Tuning an antibody Fv against a HalX domain-containing protein

The target is a HalX domain-containing protein: MLFDEVTDLIDDHSRDELESQLTELRDEQEELAAGYDVESLDEFREQLAEENFSAAELRERRNVIATWEAINTELGLVKHALQLYDDVVELSSPRTDSHSTLA

The starting Fv, numbered sequentially along each chain, is: VH: QVQLQQPGTELVKPGASVKLSCKASGYTFTDYDMHWVKQRPGQGLEWIGHIYPGSGDTNYNEKFKRMATLTVDKSSSTAYMQLSSLTSEDSAVYYCARISETAVSALDYWGQGTSVTVSS VL: EIQMTQTTSSLSASLGDRVTISCRASQDINELLNWYQQKPDGTVKLLIYYGDIPHSGVPSRFSGSGSGTDYSLTISNLEQEDIATYFCQQFRRTPWTFGGGTKLEIK

This is the structural model for those sequences.
């Protein structure tokens, strides 16, 4: 399952495209952190547990958590794809059956 | 292939200025930020700042803003750093380095460094 | 500004060893960290970016890890060519800052 998702990313994208996706996801993550004046999702969760929020505010913040979790998950997949990229491409590279035909 | 060529050494008297060059080849010079980094003997690395050659826009570490000036010559694909009012504490190796082509904020190619010695 | 600390300034190891070089940030840098190798002749190369992603062409024996404020570079199966000084660098906030370096020697 996880391996399939990583190999699908590598099959569907170039290294440059994955690096661009990584940058975009990191930028979104940093925007969320800056927007809520926290350093991380864990800090955001801690603030939620410590402060008195209305029911409407709690619902909104849970939606932010869901969005932030989705970003973190995709970041993890893209990072794994980049870490494994050369190895997966090398294993997936077409080879001629006849290794000896090269002059 | 990407190359950044820097002169090996510069000897400078205290109080003088020096203009260090970094000639780029093997890529489109105007598309990538050029960064400058200082290394004192036996010390770590200090980021000085960068310039975007396409626009000439600069960003400096405040520590170096009063003594370093970054410029480019697009026609020769050369970045320059002028250091002014030099003291012995400015004796160091100065590197130019290019930003990664994938906008990953990493310095993927470095020049060999210019050793600046400030002495009377 | 964010301070980067490499507490080990010098490290000796034998060929074939596994070594780990540590880097600590003064605040959370969210894996926005690079590792560079400086050879004795002064040549500098990017090894690892975004905390743990190898730069293209870097041998698999180099790996990065860490999160938050604590990061490390691991070199497995140490080779003669790995004699160098290793620097971490954060890019979460300007000014970009480097660790003091860890010089690796083969014994």
């Amino acid at each position: 399952m996880l391996f399939d998702e990583v190999t699908d990313l590598i099959d569907d994208h170039s290294r440059d495209e994955l690096e661009s996706q990584l940058t975009e996801l990191r930028d979104e993550q940093e925007e969320l952190a800056a927007g809520y004046d926290v350093e991380s999702l864990d800090e955001f969760r801690e603030q939620l547990a410590e402060e008195n929020f209305s029911a409407a505010e709690l619902r909104e913040r849970r939606n932010v958590i869901a969005t932030w979790e989705a970003i973190n998950t995709e970041l993890g997949l893209v990072k794994h794809a980049l870490q494994l990229y050369d190895d997966v491409v090398e294993l997936s590279s077409p080879r001629t059956d006849s290794h000896s035909t090269l002059a | 292939q990407v190359q950044l060529q820097q002169p090996g050494t510069e000897l400078v008297k205290p109080g003088a200025s020096v203009k260090l060059s970094c000639k780029a080849s093997g890529y489109t010079f105007t598309d990538y930020d050029m960064h400058w980094v200082k290394q004192r003997p036996g010390q770590g690395l200090e980021w000085i700042g960068h310039i975007y050659p396409g626009s000439g826009d600069t960003n400096y570490n405040e520590k170096f803003k009063r003594m370093a000036t970054l410029t480019v010559d697009k026609s020769s694909s050369t970045a320059y750093m002028q250091l002014s009012s030099l003291t012995s504490e400015d004796s160091a190796v100065y590197y130019c380095a290019r930003i990664s082509e994938t906008a990953v904020s990493a310095l993927d190619y470095w020049g060999q460094g210019t050793s600046v010695t400030v002495s009377s | 500004e964010i301070q980067m600390t490499q507490t080990t300034s010098s490290l000796s190891a034998s060929l074939g060893d596994r070594v780990t070089i540590s880097c600590r940030a003064s605040q959370d840098i969210n894996e926005l960290l690079n590792w560079y190798q400086q050879k004795p002749d002064g040549t500098v190369k990017l090894l690892i970016y975004y905390g743990d992603i190898p730069h293209s062409g870097v041998p698999s024996r180099f790996s990065g890890s860490g999160s938050g404020t604590d990061y490390s570079l691991t070199i497995s199966n140490l080779e003669q060519e790995d004699i160098a000084t290793y620097f971490c660098q954060q890019f979460r906030r300007t000014p970009w800052t480097f660790g003091g370096g860890t010089k690796l020697e083969i014994k």

Every structure and binding effect described here is a computational prediction, not a measurement.

Does the VL Asp52Asn/Ser56Arg variant lose affinity for the target? No, it gains predicted affinity and becomes the running best. VL Asn52 rests against target Gln83, giving up the aspartate's hydrogen bonds there and its salt bridge to target Lys79. VL Arg56 forms salt bridges to target Asp16 and Glu19, where serine only grazed target Arg15. These may outweigh the repulsion between the two arginines, though neither mutation is tested alone.

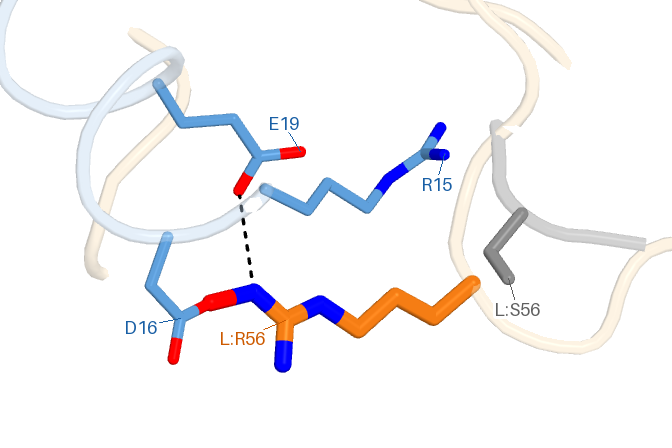
VL Ser56Arg beside target Arg15, Asp16 and Glu19, with the old side chain gray, the new one orange and target residues blue. Only one of the repeated predictions is pictured each time, with dashes for its possible hydrogen bonds; the text follows the consensus of the predictions, so the two can differ.

Does VL Ile53Lys/Arg93His show enhanced affinity over the running best? No, predicted affinity is diminished. VL Ile53 had packed against target Lys79 and Leu82, and VL Arg93 had paired with target Glu39. The variant cannot be placed reliably, but setting lysine beside lysine and removing a dependable positive charge near glutamate are both plausible costs.

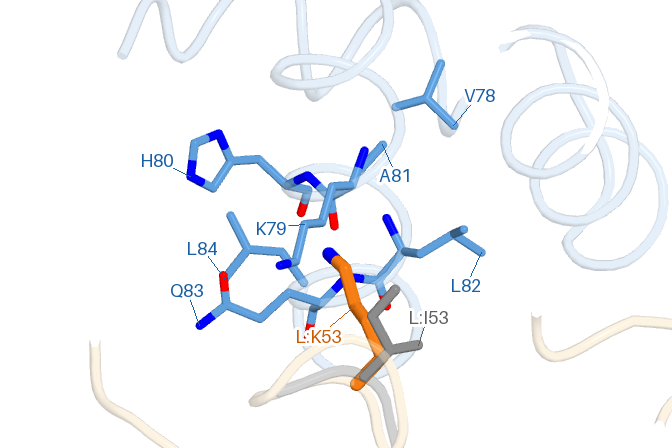
VL Ile53Lys overlaid on the earlier pose, near target Lys79 and Leu82.

Does VH Thr102Pro with VL Tyr49Ser/Pro54His gain or lose affinity? It loses a great deal of predicted affinity. VH Thr102 and VL Tyr49 had both hydrogen-bonded to target Glu19, while VL Pro54 made a backbone hydrogen bond with target Arg15. No dependable structure emerges, but proline lacks a hydroxyl and serine lacks tyrosine's reach, so the hold on that glutamate probably suffers.

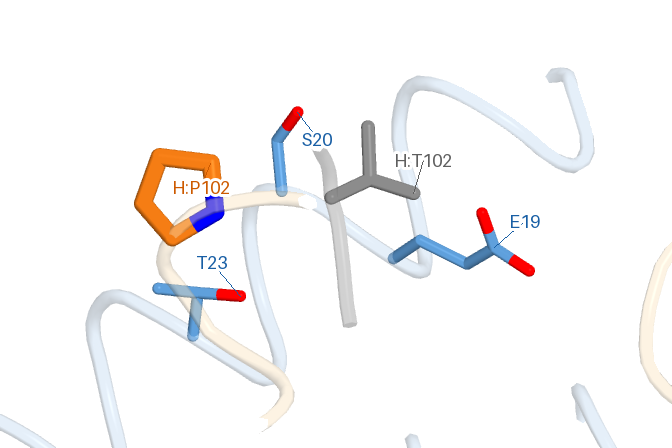
VH Thr102Pro overlaid on the earlier pose, near target Glu19, Ser20 and Thr23.

Does VL Glu31Asp/Tyr49Trp/Arg56Tyr give better affinity than the running best has? No, much poorer affinity is predicted, and the binding geometry is uncertain. Tyrosine cannot reproduce the salt bridges from VL Arg56 to target Asp16 and Glu19, and tryptophan may be too bulky where VL Tyr49 met that same glutamate.

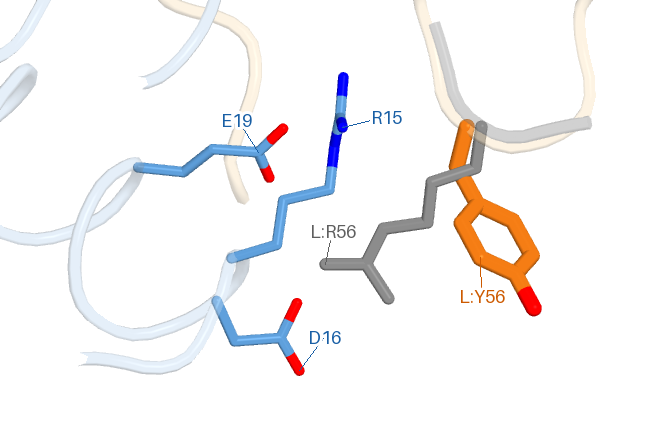
VL Arg56Tyr overlaid on the earlier pose, near target Arg15, Asp16 and Glu19.

Is VL Tyr49Asp/Tyr50Thr a favourable change for binding? No, it is predicted to be strongly unfavourable. The VL Tyr49 ring had lain against target Glu19, and VL Tyr50 against target Leu22 and Lys79. The new contacts are unresolved, but small side chains probably leave gaps, and aspartate could repel the glutamate.

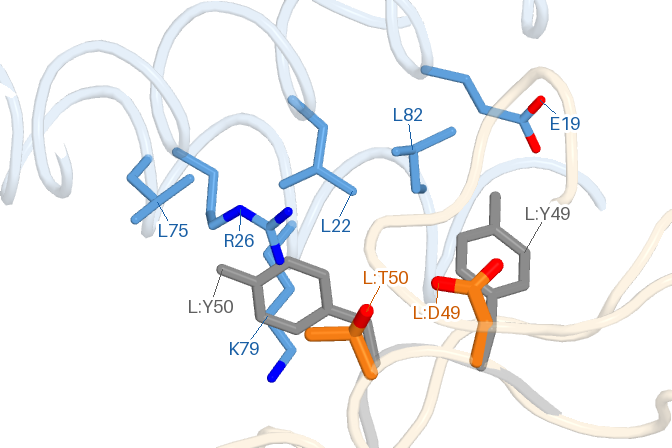
VL Tyr49Asp/Tyr50Thr overlaid on the earlier pose, near target Glu19, Leu22 and Lys79.

Would you keep VL Glu31Asp/His55Gln or drop it? Keep it; predicted binding improves, making this the running best. The shorter VL Asp31 retains the salt bridge to target Lys79, and VL Gln55 brushes target Arg15 where histidine had no lasting contact. VL Arg56 loses its bridge to target Glu19, so the contacts offer no clear reason for the gain.

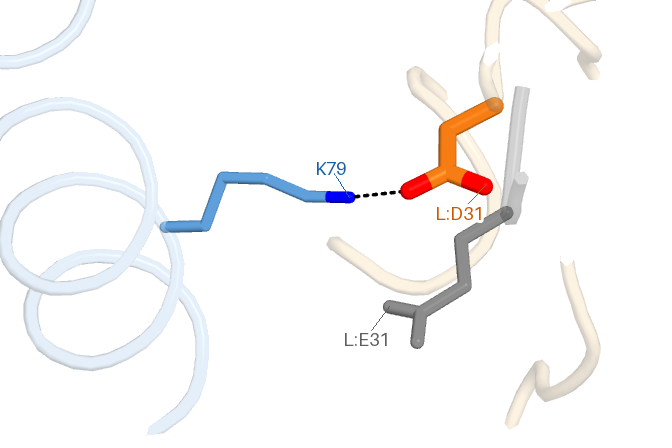
VL Glu31Asp beside target Lys79.

Does VH Ala103Ile with VL Asp28Asn lose affinity? Yes, predicted affinity is lost. VH Ile103 presses against target Glu19, which alanine only skimmed, and VL residue 28 stays at the edge of target Glu39. Greasy bulk beside a carboxylate may be unwelcome, but this round cannot separate the mutations.

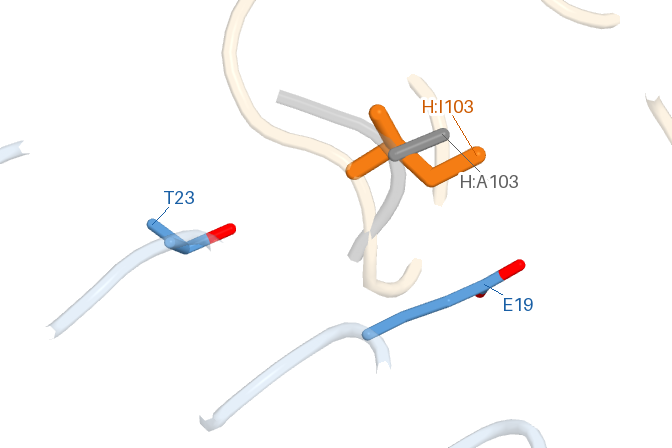
VH Ala103Ile beside target Glu19 and Thr23.

Does VL Tyr50His/Ile53Leu/Gln55Tyr show enhanced affinity? No, computed affinity is greatly diminished. VL Leu53 keeps isoleucine's partners, but the smaller VL His50 loses packing against target Lys79, and VL Tyr55 finds no stable partner. The Fv shifts and the backbone hydrogen bond between VL Pro54 and target Arg15 disappears, suggesting that this loop needs a precise fit.

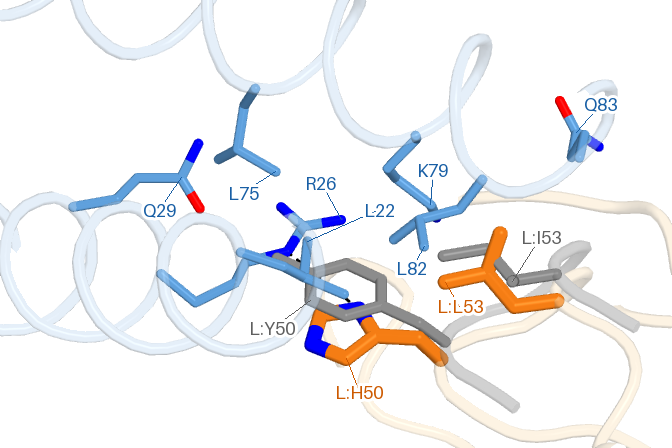
VL Tyr50His/Ile53Leu among target Leu22, Arg26, Lys79 and Leu82.

Does VH Thr102Gly with VL Asn30Asp/Arg56Ser gain or lose affinity? It loses predicted affinity. VH Gly102 gives up threonine's contacts with target Glu19, and VL Ser56 forfeits the salt bridge to target Asp16. VL Asp30 trades hydrogen bonds to target Gln29 and Glu30 for a salt bridge to target Arg26, apparently too little to compensate.

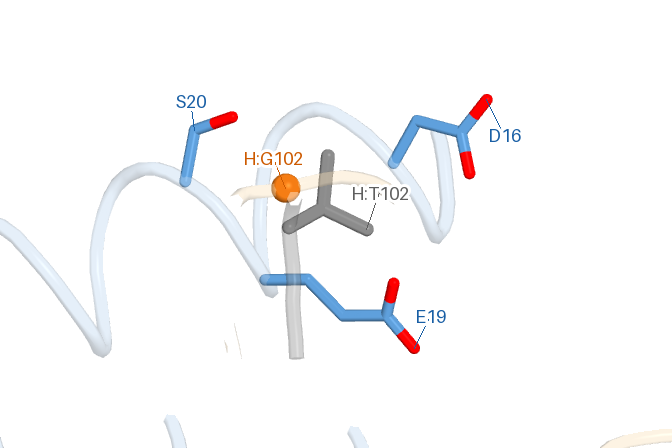
VH Thr102Gly near target Asp16, Glu19 and Ser20.

Does VH Thr102Lys with VL Tyr49Phe give better affinity than the running best has? No, modelled affinity is poorer. Each mutation removes a hydroxyl and a hydrogen bond to target Glu19, a likely source of the loss. VL Phe49 makes only glancing contacts, and VH Lys102 forms no salt bridge despite its complementary charge.

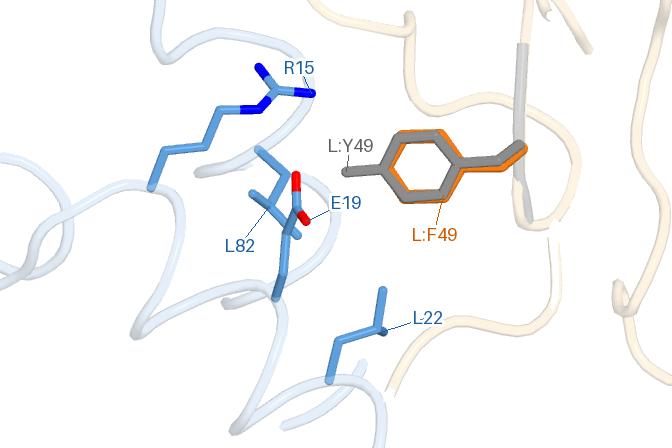
VL Tyr49Phe near target Arg15, Glu19 and Leu22.

Could you say whether VL Tyr50Lys/Asn52Ser/Phe91Ser is favourable? It is highly unfavourable for predicted binding. The Fv docks differently: VL Lys50 pairs with target Glu19, abandoning tyrosine's seat on target Leu22, Arg26 and Lys79, while VL Ser52 loses touch with target Gln83. A new salt bridge seems a poor substitute for that broad packing.

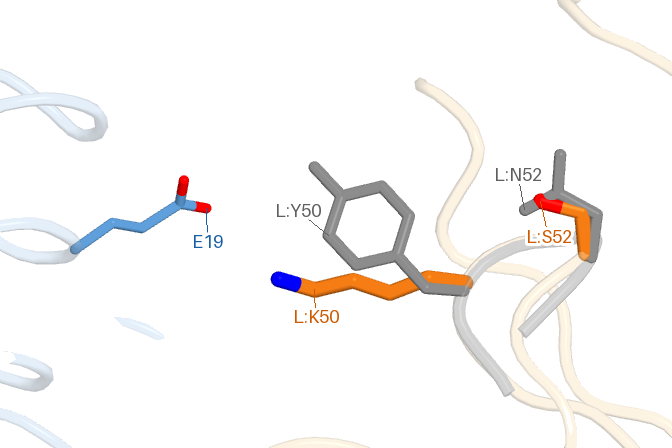
VL Tyr50Lys/Asn52Ser near target Glu19, with the old binder overlaid on the new pose.

Would you keep VH Ile99Ala/Ala106Gly with VL Asp28Asn or drop it? Keep it; computed binding improves and all three mutations carry forward. Neither VH position steadily contacts the target before or after, and VL residue 28 remains peripheral. Elsewhere, VL Asn30 and Asn52 gain backbone-mediated hydrogen bonds with target Glu39 and Gln83 respectively, while VH Thr102 releases target Glu19. The benefit may come indirectly, from the loops resettling.

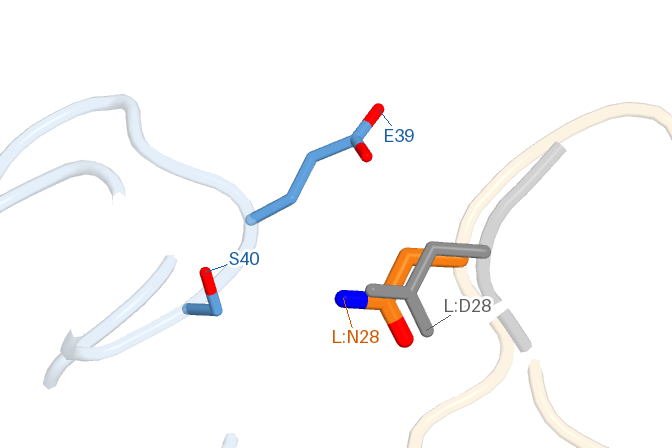
VL Asp28Asn beside target Glu39 and Ser40.

Does VH Val104Ser with VL Asn28Lys/Asn52Tyr lose affinity? Yes, predicted affinity falls sharply, leaving no trustworthy pose. VH Val104 had packed against target Thr23, and VL Asn52 had fitted closely against target Gln83. Serine may offer too little surface at the first site and tyrosine too much at the second.

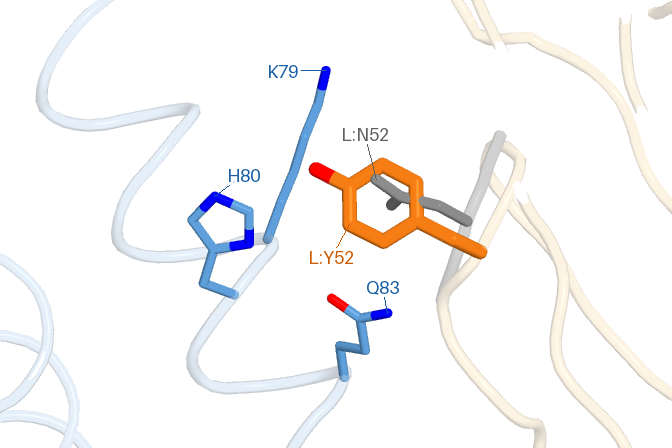
VL Asn52Tyr near target Lys79, His80 and Gln83.

Does VH Ala103Ile alone show enhanced affinity over the running best? No, predicted affinity is diminished. Isoleucine just reaches target Arg26, where alanine had no regular contact. Its neighbours gain contacts, but VL Asn30 loses its hydrogen bond to the backbone of target Glu39. The cost here belongs to this one mutation, perhaps because its bulk disturbs how the Fv sits.

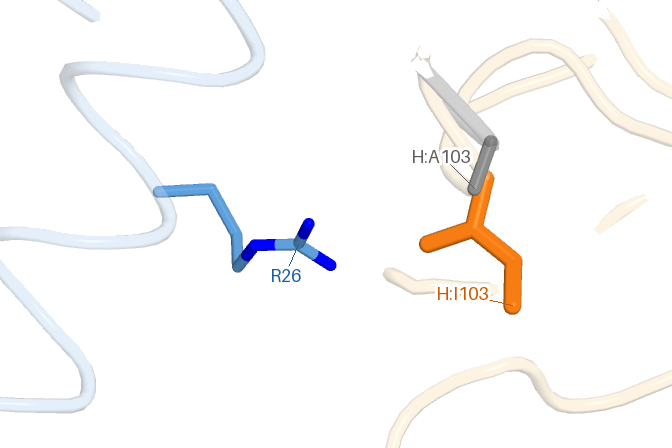
VH Ala103Ile beside target Arg26.

Does VH Tyr52Asn gain or lose affinity? It gains predicted affinity and becomes the running best. Neither side chain has a sustained contact with the target. VH Thr102 acquires a backbone hydrogen bond with target Arg26, so the effect is presumably indirect.

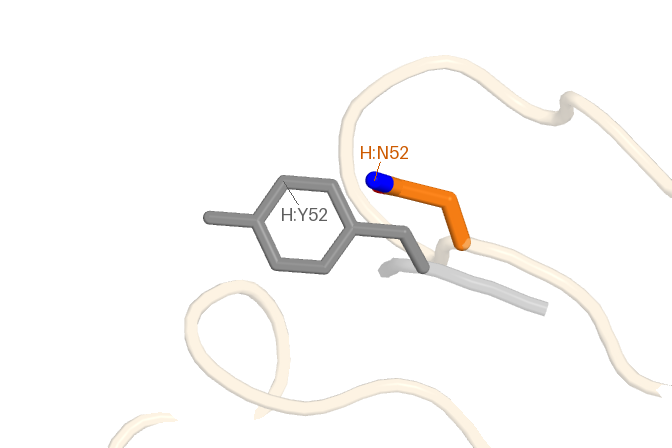
VH Tyr52Asn, with no target residue close enough to draw.

Does VH Glu101Asn with VL Gly51Ser give better affinity? No, predicted affinity is about equal, and the running best stands. VH residue 101 remains out of contact. VL Ser51 adds a hydrogen bond to target Lys79 while VL Pro54 loses its own to target Arg15, possibly an even exchange.

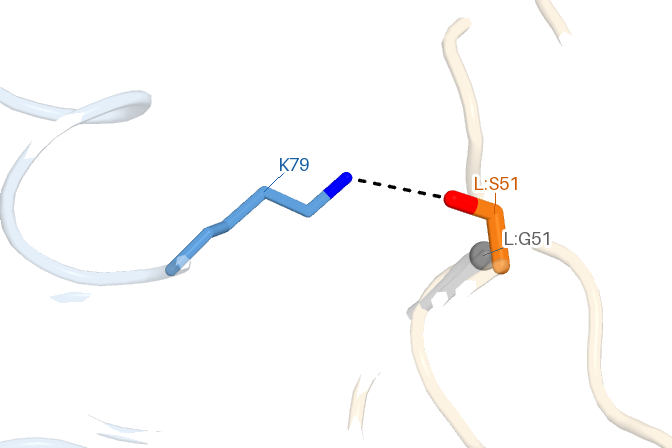
VL Gly51Ser beside target Lys79.

Is VL Gln27Tyr/Leu32Arg/Arg56Asp a favourable change? No, it is predicted to be very unfavourable, and no reliable arrangement is found. VL Leu32 had packed against target Arg26, so arginine there could bring like charges together. Aspartate at VL 56 should ease repulsion from target Arg15, but any such benefit fails to rescue the combination.

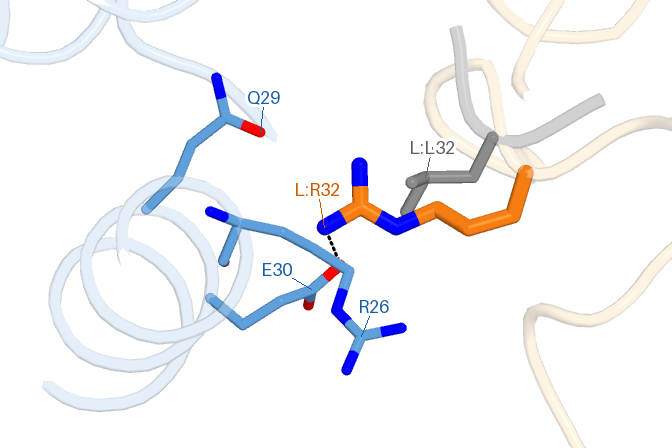
VL Leu32Arg near target Arg26, Gln29 and Glu30.

Would you keep VH Val104Thr with VL Arg93Ile or drop it? Drop it; predicted binding suffers badly. VH Thr104 preserves packing against target Thr23 and adds a hydrogen bond, but VL Ile93 loses the salt bridge to target Glu39. Hydrogen bonds to target Arg26, Glu39 and Gln83 also vanish elsewhere, suggesting that the arginine helps anchor the wider interface.

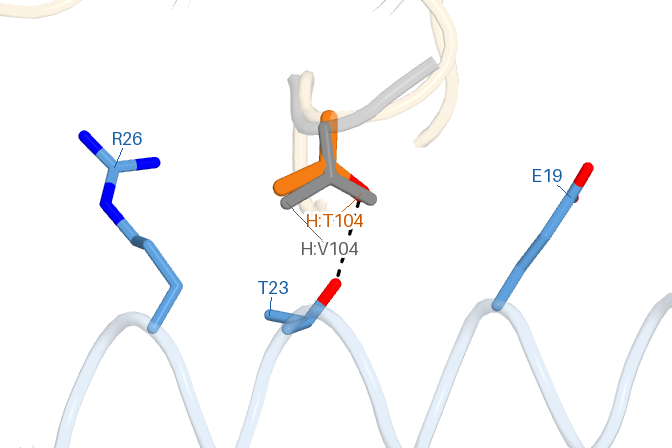
VH Val104Thr near target Glu19, Thr23 and Arg26.

The overall best design, predicted to bind far better than the start, carries VH Tyr52Asn/Ile99Ala/Ala106Gly and VL Asp28Asn/Glu31Asp/Asp52Asn/His55Gln/Ser56Arg: VH: QVQLQQPGTELVKPGASVKLSCKASGYTFTDYDMHWVKQRPGQGLEWIGHINPGSGDTNYNEKFKRMATLTVDKSSSTAYMQLSSLTSEDSAVYYCARASETAVSGLDYWGQGTSVTVSS VL: EIQMTQTTSSLSASLGDRVTISCRASQNINDLLNWYQQKPDGTVKLLIYYGNIPQRGVPSRFSGSGSGTDYSLTISNLEQEDIATYFCQQFRRTPWTFGGGTKLEIK

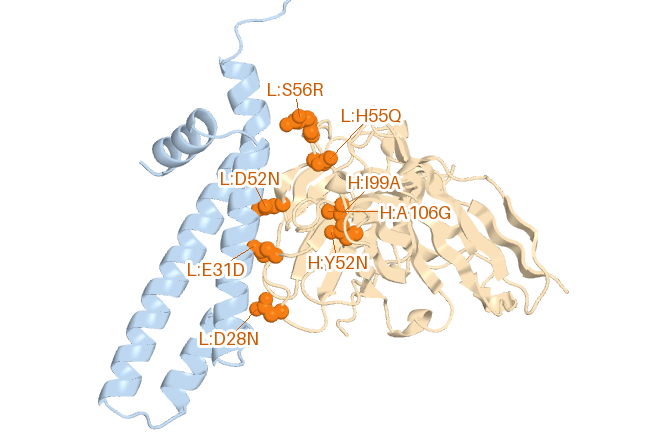
The final complex, with the target pale blue, the binder pale orange and side chains that differ from the start as orange spheres.

The predictions favour an interface carried mainly by VL. Its centre wants tyrosine at VL 49 to hydrogen-bond with target Glu19, and tyrosine at VL 50 to cover target Leu22, Arg26 and Lys79. Aliphatic side chains flank them, VL Leu32 against target Arg26 and VL Ile53 against target Lys79 and Leu82. The compact VL Asn52 and Pro54 support backbone hydrogen bonds with target Gln83 and Arg15.

Around this centre, the predictions favour matched polar groups: an acid at VL 31 for target Lys79, and VL Asn30, Arg92 and Arg93 for the acidic patch of target Glu30 and Glu39. VL Arg56 is a less certain preference, since every variant replacing it fares worse, yet its salt bridges are gone from the final model. In VH, Thr102 and Val104 meet target Thr23, VH Ser105 bonds to target Glu19, and alanine is preferred to isoleucine at VH 103.

The changes to avoid are replacing either central tyrosine, putting positive charge at VL 32 or 53, adding bulk at VL 52 and removing VL Arg93. These warnings are inferred from combined mutations. Several variants gain a contact and still lose predicted affinity, so each new bond needs weighing against what changes across the whole interface.